The target is killer suppression protein HigA, from Enterobacterales.

Target sequence: MHNANENLGEKLASKLRARLSDITVADNILALPVGSPEVCFEEGEECITITLLGDKKMGFVCGNTIQPKNQDNTIDWSQVSRIRLVFIGDVK

Starting nanobody, numbered sequentially rather than by an antibody scheme: QVQLVESGGGLVQAGGSLRLSCAASGSTSYIEVMGWYRQAPGKQRELVAAIFSDGSIDYGDFVKGRFTISRGNAKNTVYLQMNSLSVEDTAVYYCSALVRASGLLFQKYWGQGTQVTVSS

In silico complex, binder last:
């Protein structure tokens, strides 16, 4: 029985659910122990990418009304209480 | 905003059962995941059970079939049936929700916690 094509969408959905559970527990999305969290900058806006499956990633930006900042003007992700999902997709 | 109200905690003998309830109120139209976490003194908070908007369920490894999460018909209430309780289950149990707002904004909410104490 070969079901690789049938399972690809379910594998991605499973990873998405796992990452949402990890985010629920985490105090700091950048410090997640899974999903290879990495800082990115999109049009000057700091974001965090989380790997779902292969080249598929989720991108989040800080969603706080007043963005918590470190002295170097980067986001202090340890004080972020809201995140906005801005993409799911292949990394180019 | 969202408020989570827990109930059902208390003192129980080992081998016994408890049923916890958590009701969410406020802007609850887009709860992505809702569930239970626990924290014993000196330990880190750990997943007990979570139910996702699509009905999928995750349990912590220590549950081993003893606990069952379920969701009320309106999907803003979750229940945790805890059977075969042991002293190691003594902890504060927190209801939690991850809520999606417009623009794919996610925010976490926590209840105040309810104490579960299992005596031998």
């Amino acid at each position: 029985m070969h079901n690789a094509n049938e399972n690809l969408g379910e594998k991605l959905a499973s990873k998405l659910r796992a990452r949402l559970s990890d985010i629920t527990v985490a105090d700091n999305i950048l410090a997640l122990p899974v999903g290879s969290p990495e800082v990115c900058f999109e049009e000057g806006e700091e974001c965090i990418t989380i790997t779902l499956l292969g080249d598929k990633k989720m991108g989040f930006v800080c969603g706080n009304t007043i963005q918590p900042k470190n002295q170097d003007n980067t986001i202090d992700w340890s004080q972020v209480s809201r995140i906005r999902l801005v993409f799911i997709g292949d990394v180019k | 905003q969202v408020q989570l109200v827990e109930s059902g905690g208390g003192l129980v003998q080992a081998g016994g059962s408890l049923r916890l309830s958590c009701a969410a109120s406020g802007s609850t139209s887009y709860i992505e995941v809702m569930g239970w976490y626990r924290q014993a003194p000196g330990k880190q908070r750990e997943l007990v059970a979570a139910i996702f908007s699509d009905g999928s369920i995750d349990y912590g490894d220590f549950v081993k079939g003893r606990f069952t999460i379920s969701r009320g018909n309106a999907k803003n209430t979750v229940y945790l049936q805890m059977n075969s309780l042991s002293v190691e289950d003594t902890a504060v149990y927190y209801c939690s929700a991850l809520v999606r707002a417009s623009g794919l904004l996610f925010q976490k909410y926590w209840g105040q916690g309810t104490q579960v104490t299992v005596s031998s």

All structures and outcomes here are computed predictions, and none has been measured in the laboratory.

## L104I

In the binder's CDR3 loop, Leu104 rests against target Leu85, and their backbones are hydrogen bonded. What does L104I do to the starting design, which serves as the baseline?

It is predicted to weaken binding, so leucine stays. The mutant has no reliable modelled position on the target, but isoleucine branches closer to the backbone and may fit this pairing less comfortably.

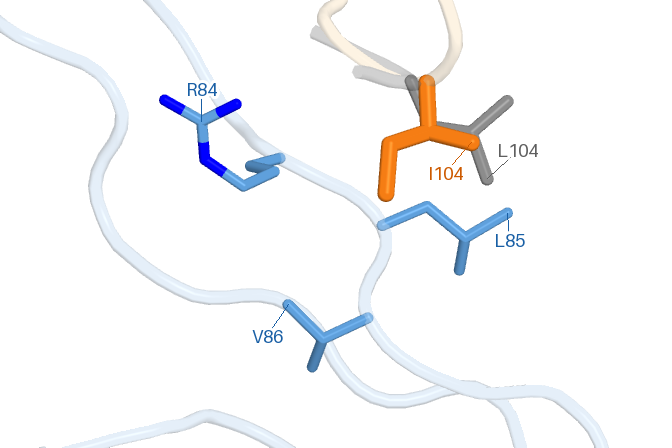
L104I beside target Arg84, Leu85 and Val86, with the old side chain gray, the new one orange and target residues blue. Throughout, dashed lines are the polar contacts of just the one model drawn; some don't hold up in repeat predictions, and the text doesn't count them.

## F106N

Binder Phe106, also in CDR3, pairs its backbone with that of target Ile83 and touches target Leu85. How does the smaller, polar side chain of F106N fare?

Predicted binding is far weaker, and the baseline stands. New contacts cannot be assigned with confidence. An amide is probably a poor substitute for an aromatic ring beside these nonpolar strand residues.

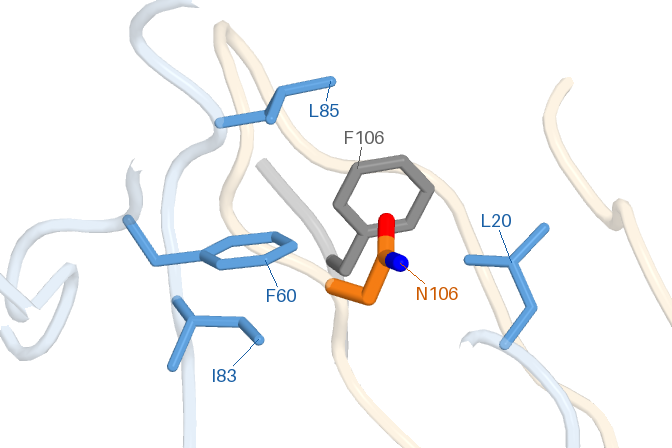
F106N laid onto the baseline's pose, with target Leu20, Phe60, Ile83 and Leu85.

## K108T

Lys108 in the binder's CDR3 lies against target Thr24 and hydrogen bonds to the backbone of target Ala26. What follows from K108T?

The mutation is expected to weaken binding and is set aside. The resulting complex is uncertain, though threonine may simply be too short to reach the backbone that lysine contacts.

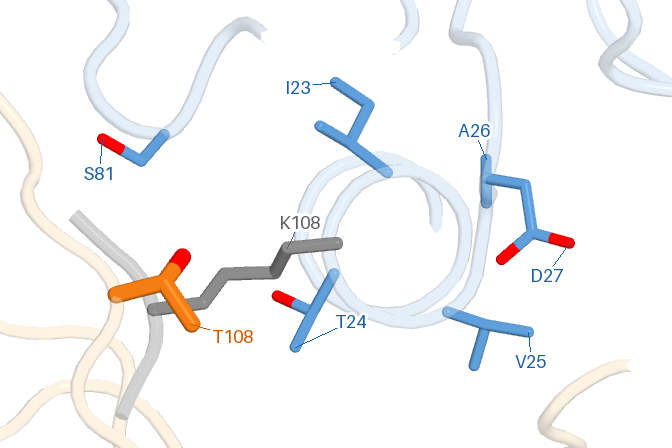
K108T with target Ile23 through Asp27 and Ser81.

## L105D

The binder's CDR3 residue Leu105 sits against target Gly63, Arg82 and Arg84. What happens when L105D puts a negative charge near those arginines?

Modelled binding weakens, so Leu105 remains. No dependable arrangement emerges for the mutant. Arginine has a hydrocarbon stem as well as a charged tip, and nonpolar packing may matter more here than opposite charge.

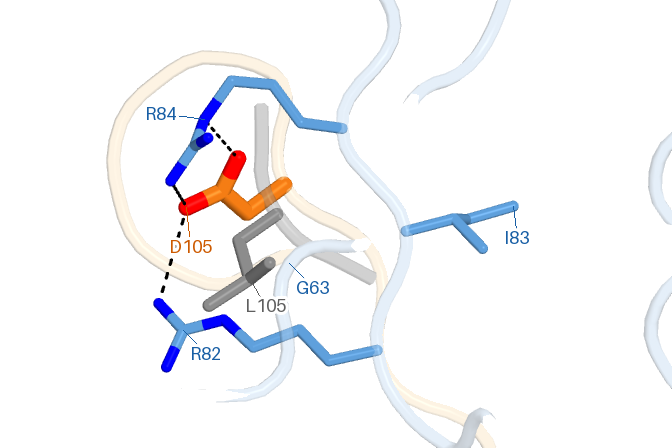
L105D with target Gly63, Arg82, Ile83 and Arg84.

## L105F

L105F places an aromatic ring where binder Leu105 meets target Gly63, Arg82 and Arg84. How does it compare with the baseline?

It is predicted to weaken binding and is dropped. Its contacts are unresolved, but the result suggests that hydrophobicity alone is insufficient: a flat, rigid ring may not fit where leucine does.

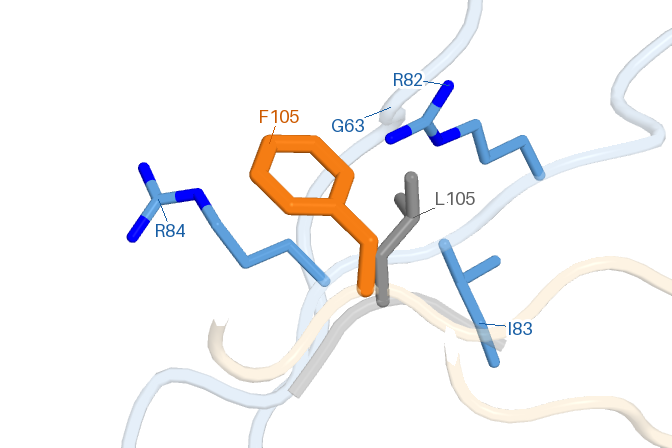
L105F near target Gly63 and Arg82 through Arg84.

## F106K

Binder Phe106 contacts target Leu85 while hydrogen bonding to the backbone of target Ile83. What is the effect of F106K?

A large loss of binding is predicted, and phenylalanine is retained. The mutant cannot be placed reliably. Lysine's charge is probably costly among nonpolar neighbours, and its slender chain offers less packing surface than a ring.

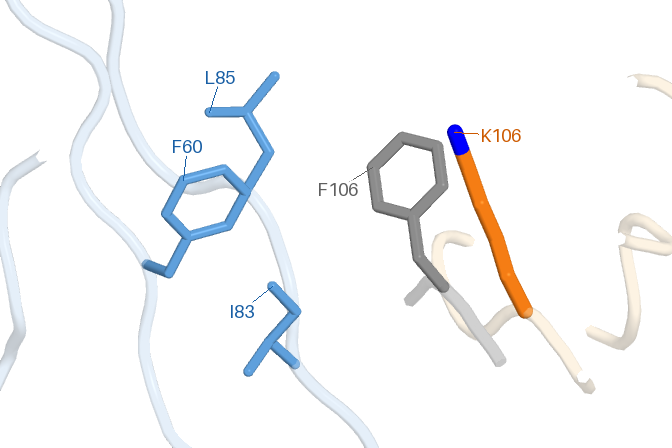
F106K with target Phe60, Ile83 and Leu85.

## E32Q

Glu32, in the binder's CDR1, only grazes target Leu20. Does removing its charge with E32Q matter?

Yes, the mutation is predicted to weaken binding, and Glu32 stays. The mutant's placement is uncertain, and such a marginal original contact does not explain the loss.

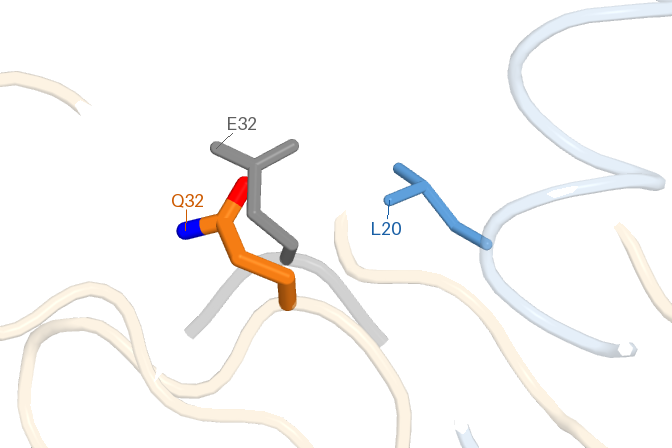
E32Q beside target Leu20.

## L105Q

What if L105Q replaces the binder leucine touching target Gly63, Arg82 and Arg84 with a neutral, polar residue?

Computed binding falls below the baseline's, so the mutation is discarded. There is no trustworthy structure to inspect, but glutamine's flexible amide may be unable to reproduce leucine's compact, nonpolar packing.

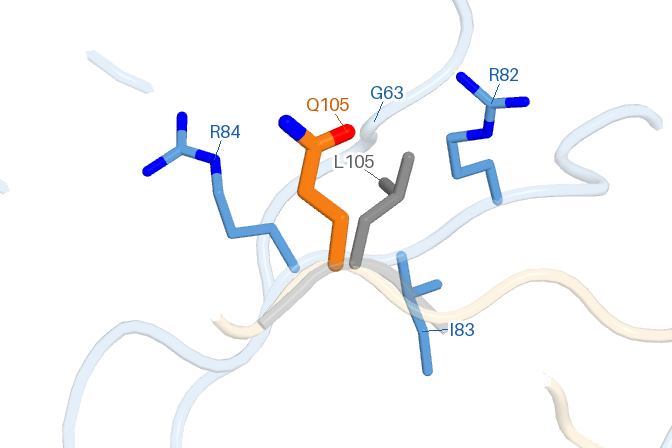
L105Q with target Gly63, Arg82, Ile83 and Arg84.

## K108H

Binder Lys108 touches target Thr24 and reaches the backbone of target Ala26. How does K108H, which offers a different hydrogen bond donor, perform?

It is expected to weaken binding, leaving lysine in place. The new contacts are unclear. Histidine is shorter, stiffer and mostly uncharged, so it may struggle to make the same interaction.

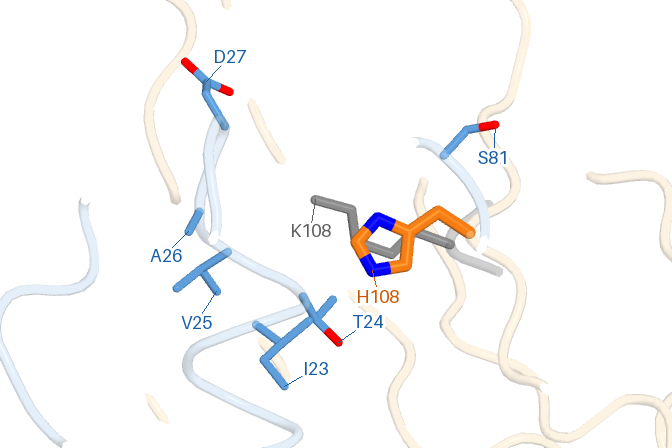
K108H with target Ile23 through Asp27 and Ser81.

## L105W

L105W brings a much larger side chain to the binder's contact with target Gly63, Arg82 and Arg84. Which way does binding move?

The prediction is for weaker binding, with no well-defined complex, and the baseline holds. Tryptophan may be too bulky. With acidic, polar and aromatic replacements all behind it, leucine appears to suit this spot in both shape and chemistry.

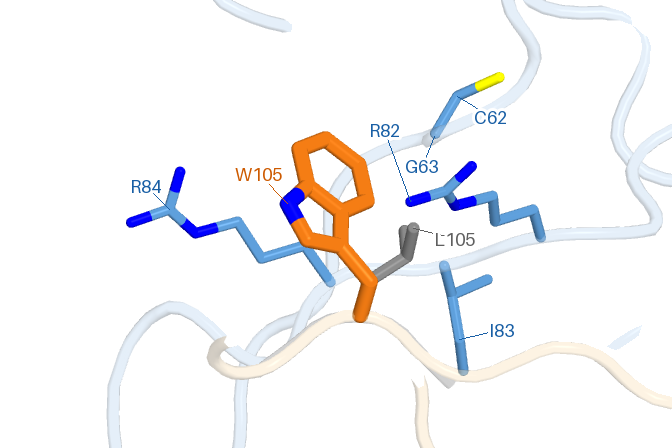
L105W with target Cys62, Gly63 and Arg82 through Arg84.

## E32M

Binder Glu32 makes only glancing contact with target Leu20. What comes of giving that leucine a nonpolar neighbour through E32M?

This mutation is predicted to weaken binding and is not kept. Its geometry is uncertain. Both replacements of Glu32 remove a negative charge, which hints that the charge is useful, although the contacts do not show why.

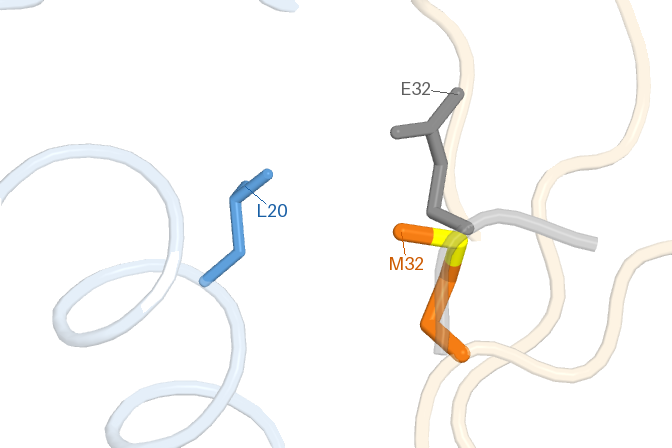
E32M beside target Leu20.

## F106I

F106I keeps a hydrophobic residue where binder Phe106 meets target Leu85 and the backbone of target Ile83. How does this mutant rank?

Predicted binding weakens, though less severely than with asparagine or lysine, and Phe106 stays. Without a reliable structure, a plausible reading is that nonpolar character helps but cannot replace the ring's size and shape.

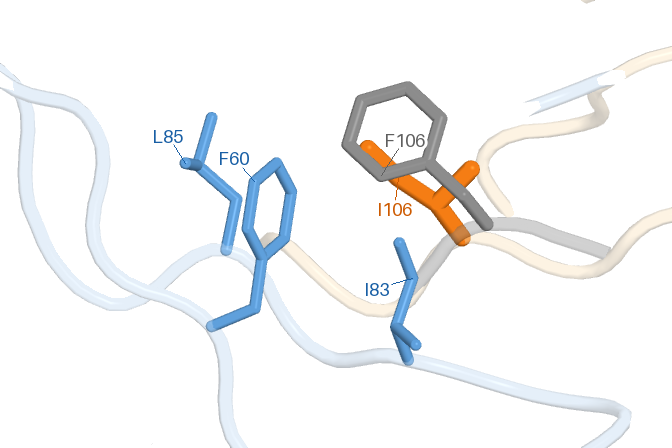
F106I with target Phe60, Ile83 and Leu85.

## A101V

Ala101, in the binder's CDR3, has no consistent contact with the target. What does enlarging it through A101V do?

It is predicted to strengthen binding greatly, and this mutant becomes the baseline. Val101 now presses against target Arg82. Elsewhere, binder Val33 gains contact with target Thr24, and binder Arg45 packs against target Asp27 and forms a salt bridge with it. Binder Gly103 loses its backbone hydrogen bond to target Arg84, and binder Gln107 stops packing against target Arg82. Valine's added bulk may fill space beside the arginine and help the whole nanobody settle differently.

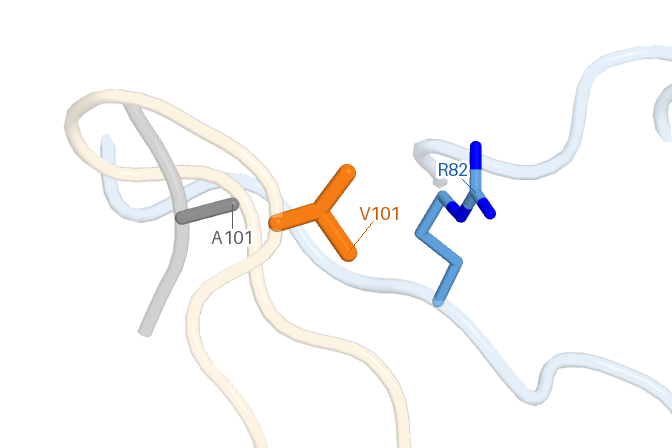
A101V beside target Arg82.

## K108L

In the baseline carrying A101V, binder Lys108 hydrogen bonds to the backbones of target Ile23 and Ala26, and its own backbone pairs with that of target Ser81. What does K108L change?

Modelled binding becomes far weaker, so lysine is kept. The mutant's contacts are uncertain, but leucine's side chain cannot donate hydrogen bonds, which probably costs the binder an anchor.

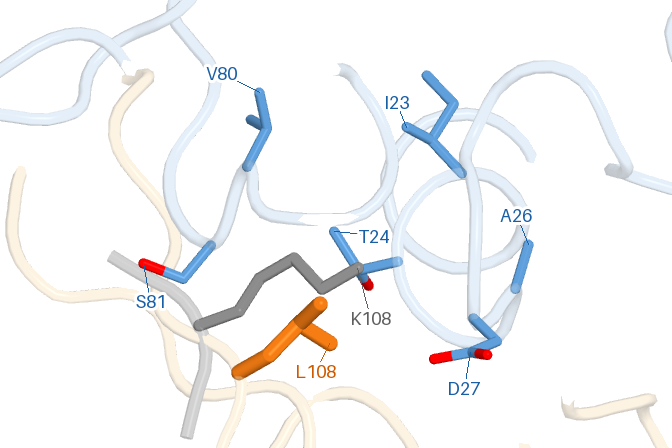
K108L with target Ile23, Thr24, Ala26, Asp27, Val80 and Ser81.

## S96G

At the base of the binder's CDR3, Ser96 hydrogen bonds to the backbone of target Thr24 and nestles against Thr24 and Val25. What happens when S96G removes its side chain?

Binding is predicted to weaken sharply, and serine stays. Gly96 has no steady hold on the target. Packing is also lost between binder Val33, Arg45 and Leu47 and target Thr24, Asp27 and Val25, respectively. In exchange, binder Tyr37, Arg45 and Gln107 meet target Thr24, Val25 and Arg82, in that order. Serine's small hydroxyl group seems to help position this face of the nanobody.

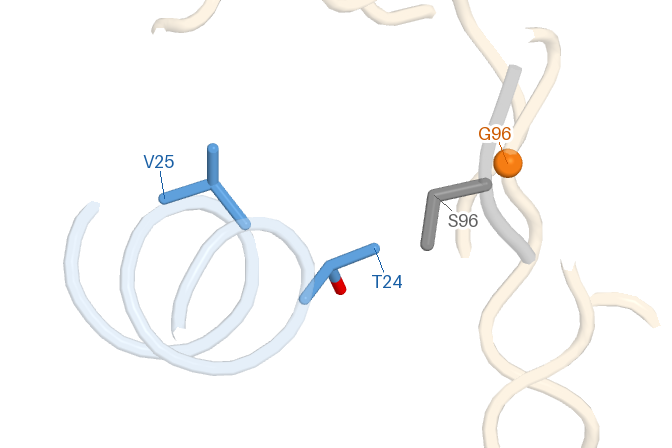
S96G with target Thr24 and Val25.

## K108V

Binder Lys108 is hydrogen bonded to the target backbone at Ile23, Ala26 and Ser81. How does the short, branched side chain of K108V fare?

Expected binding drops steeply, and the baseline is unchanged. No convincing arrangement is found. Like threonine, histidine and leucine, valine lacks lysine's long reach and terminal amine, the likely requirements here.

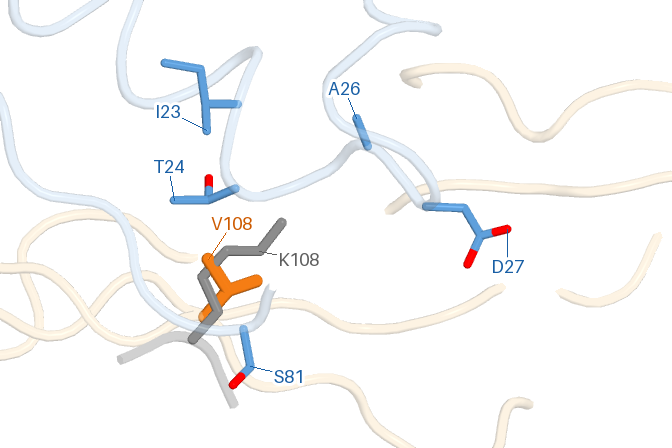
K108V with target Ile23, Thr24, Ala26, Asp27 and Ser81.

## F106M

In the current baseline, binder Phe106 pairs backbone to backbone with target Ile83. What results from F106M, with its flexible, nonpolar side chain?

It is predicted to weaken binding greatly and is not carried forward. Met106 keeps the backbone bond and even packs against target Ile83. However, binder Val33 and Arg45 lose their packing with target Thr24 and Asp27, respectively, and binder Ser96 loses its hydrogen bond to target Thr24. The rigid ring may support an orientation on which these other contacts depend.

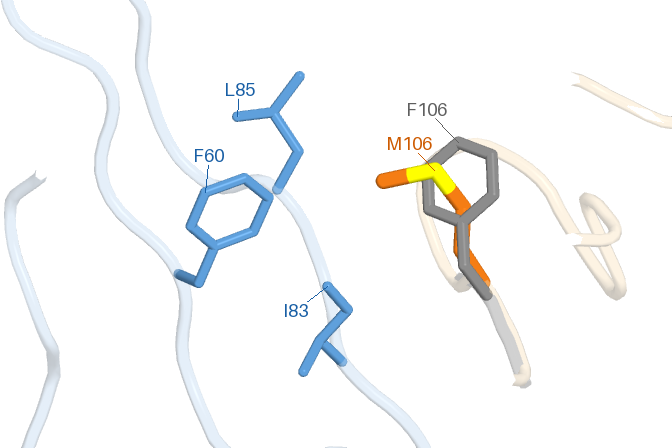
F106M with target Phe60, Ile83 and Leu85.

## D58H

Asp58, in the binder's CDR2, touches and hydrogen bonds to Ser21 on a target helix. What is the effect of D58H?

The mutation is predicted to strengthen binding and joins A101V in the baseline. His58 gives up the hydrogen bond but lies against both Ala18 and Ser21 of the target, while binder Ala50 also gains contact with Ser21. Broader packing along the helix probably outweighs the lost bond.

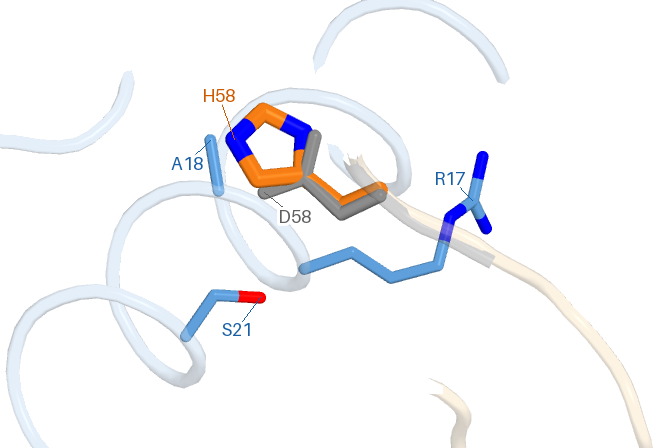
D58H with target Arg17, Ala18 and Ser21.

## What the predictions favor

The best design of the series carries A101V and D58H and is predicted to bind far more strongly than the start, with a confidently modelled interface.

Its sequence: QVQLVESGGGLVQAGGSLRLSCAASGSTSYIEVMGWYRQAPGKQRELVAAIFSDGSIHYGDFVKGRFTISRGNAKNTVYLQMNSLSVEDTAVYYCSALVRVSGLLFQKYWGQGTQVTVSS

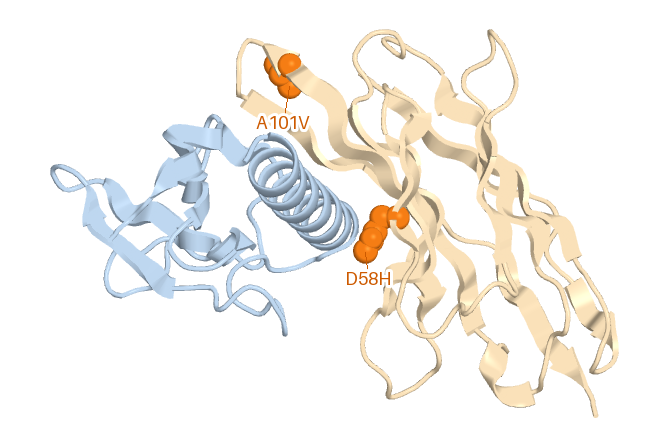
The whole final complex, with the target pale blue, the binder pale orange and the side chains from A101V and D58H as orange spheres.

Along the target strand from Arg82 to Leu85, the predictions favor a CDR3 that combines backbone pairing with well-fitted nonpolar side chains. Binder Leu104 and Phe106 hydrogen bond to the strand, while Leu105 and Val101 pack against its arginine-bearing surface. Shape appears to matter, since even hydrophobic replacements at 104, 105 and 106 weaken predicted binding.

Around the target helix and the loop after it, the favored binder has a small hydroxyl at 96 and a long, amine-tipped lysine at 108, both reaching the target backbone. Histidine is preferred to aspartate at 58, and binder Val33, Tyr37, Arg45, Leu47, Ala50, Phe52 and Leu98 supply the surrounding contacts.

The predictions argue against the polar or charged replacements tried at binder positions 105 and 106, aromatic bulk at 105, shorter side chains at 108, glycine at 96 and loss of the glutamate at 32. They favor added packing at 101 and 58, with the backbone-binding anchors left intact.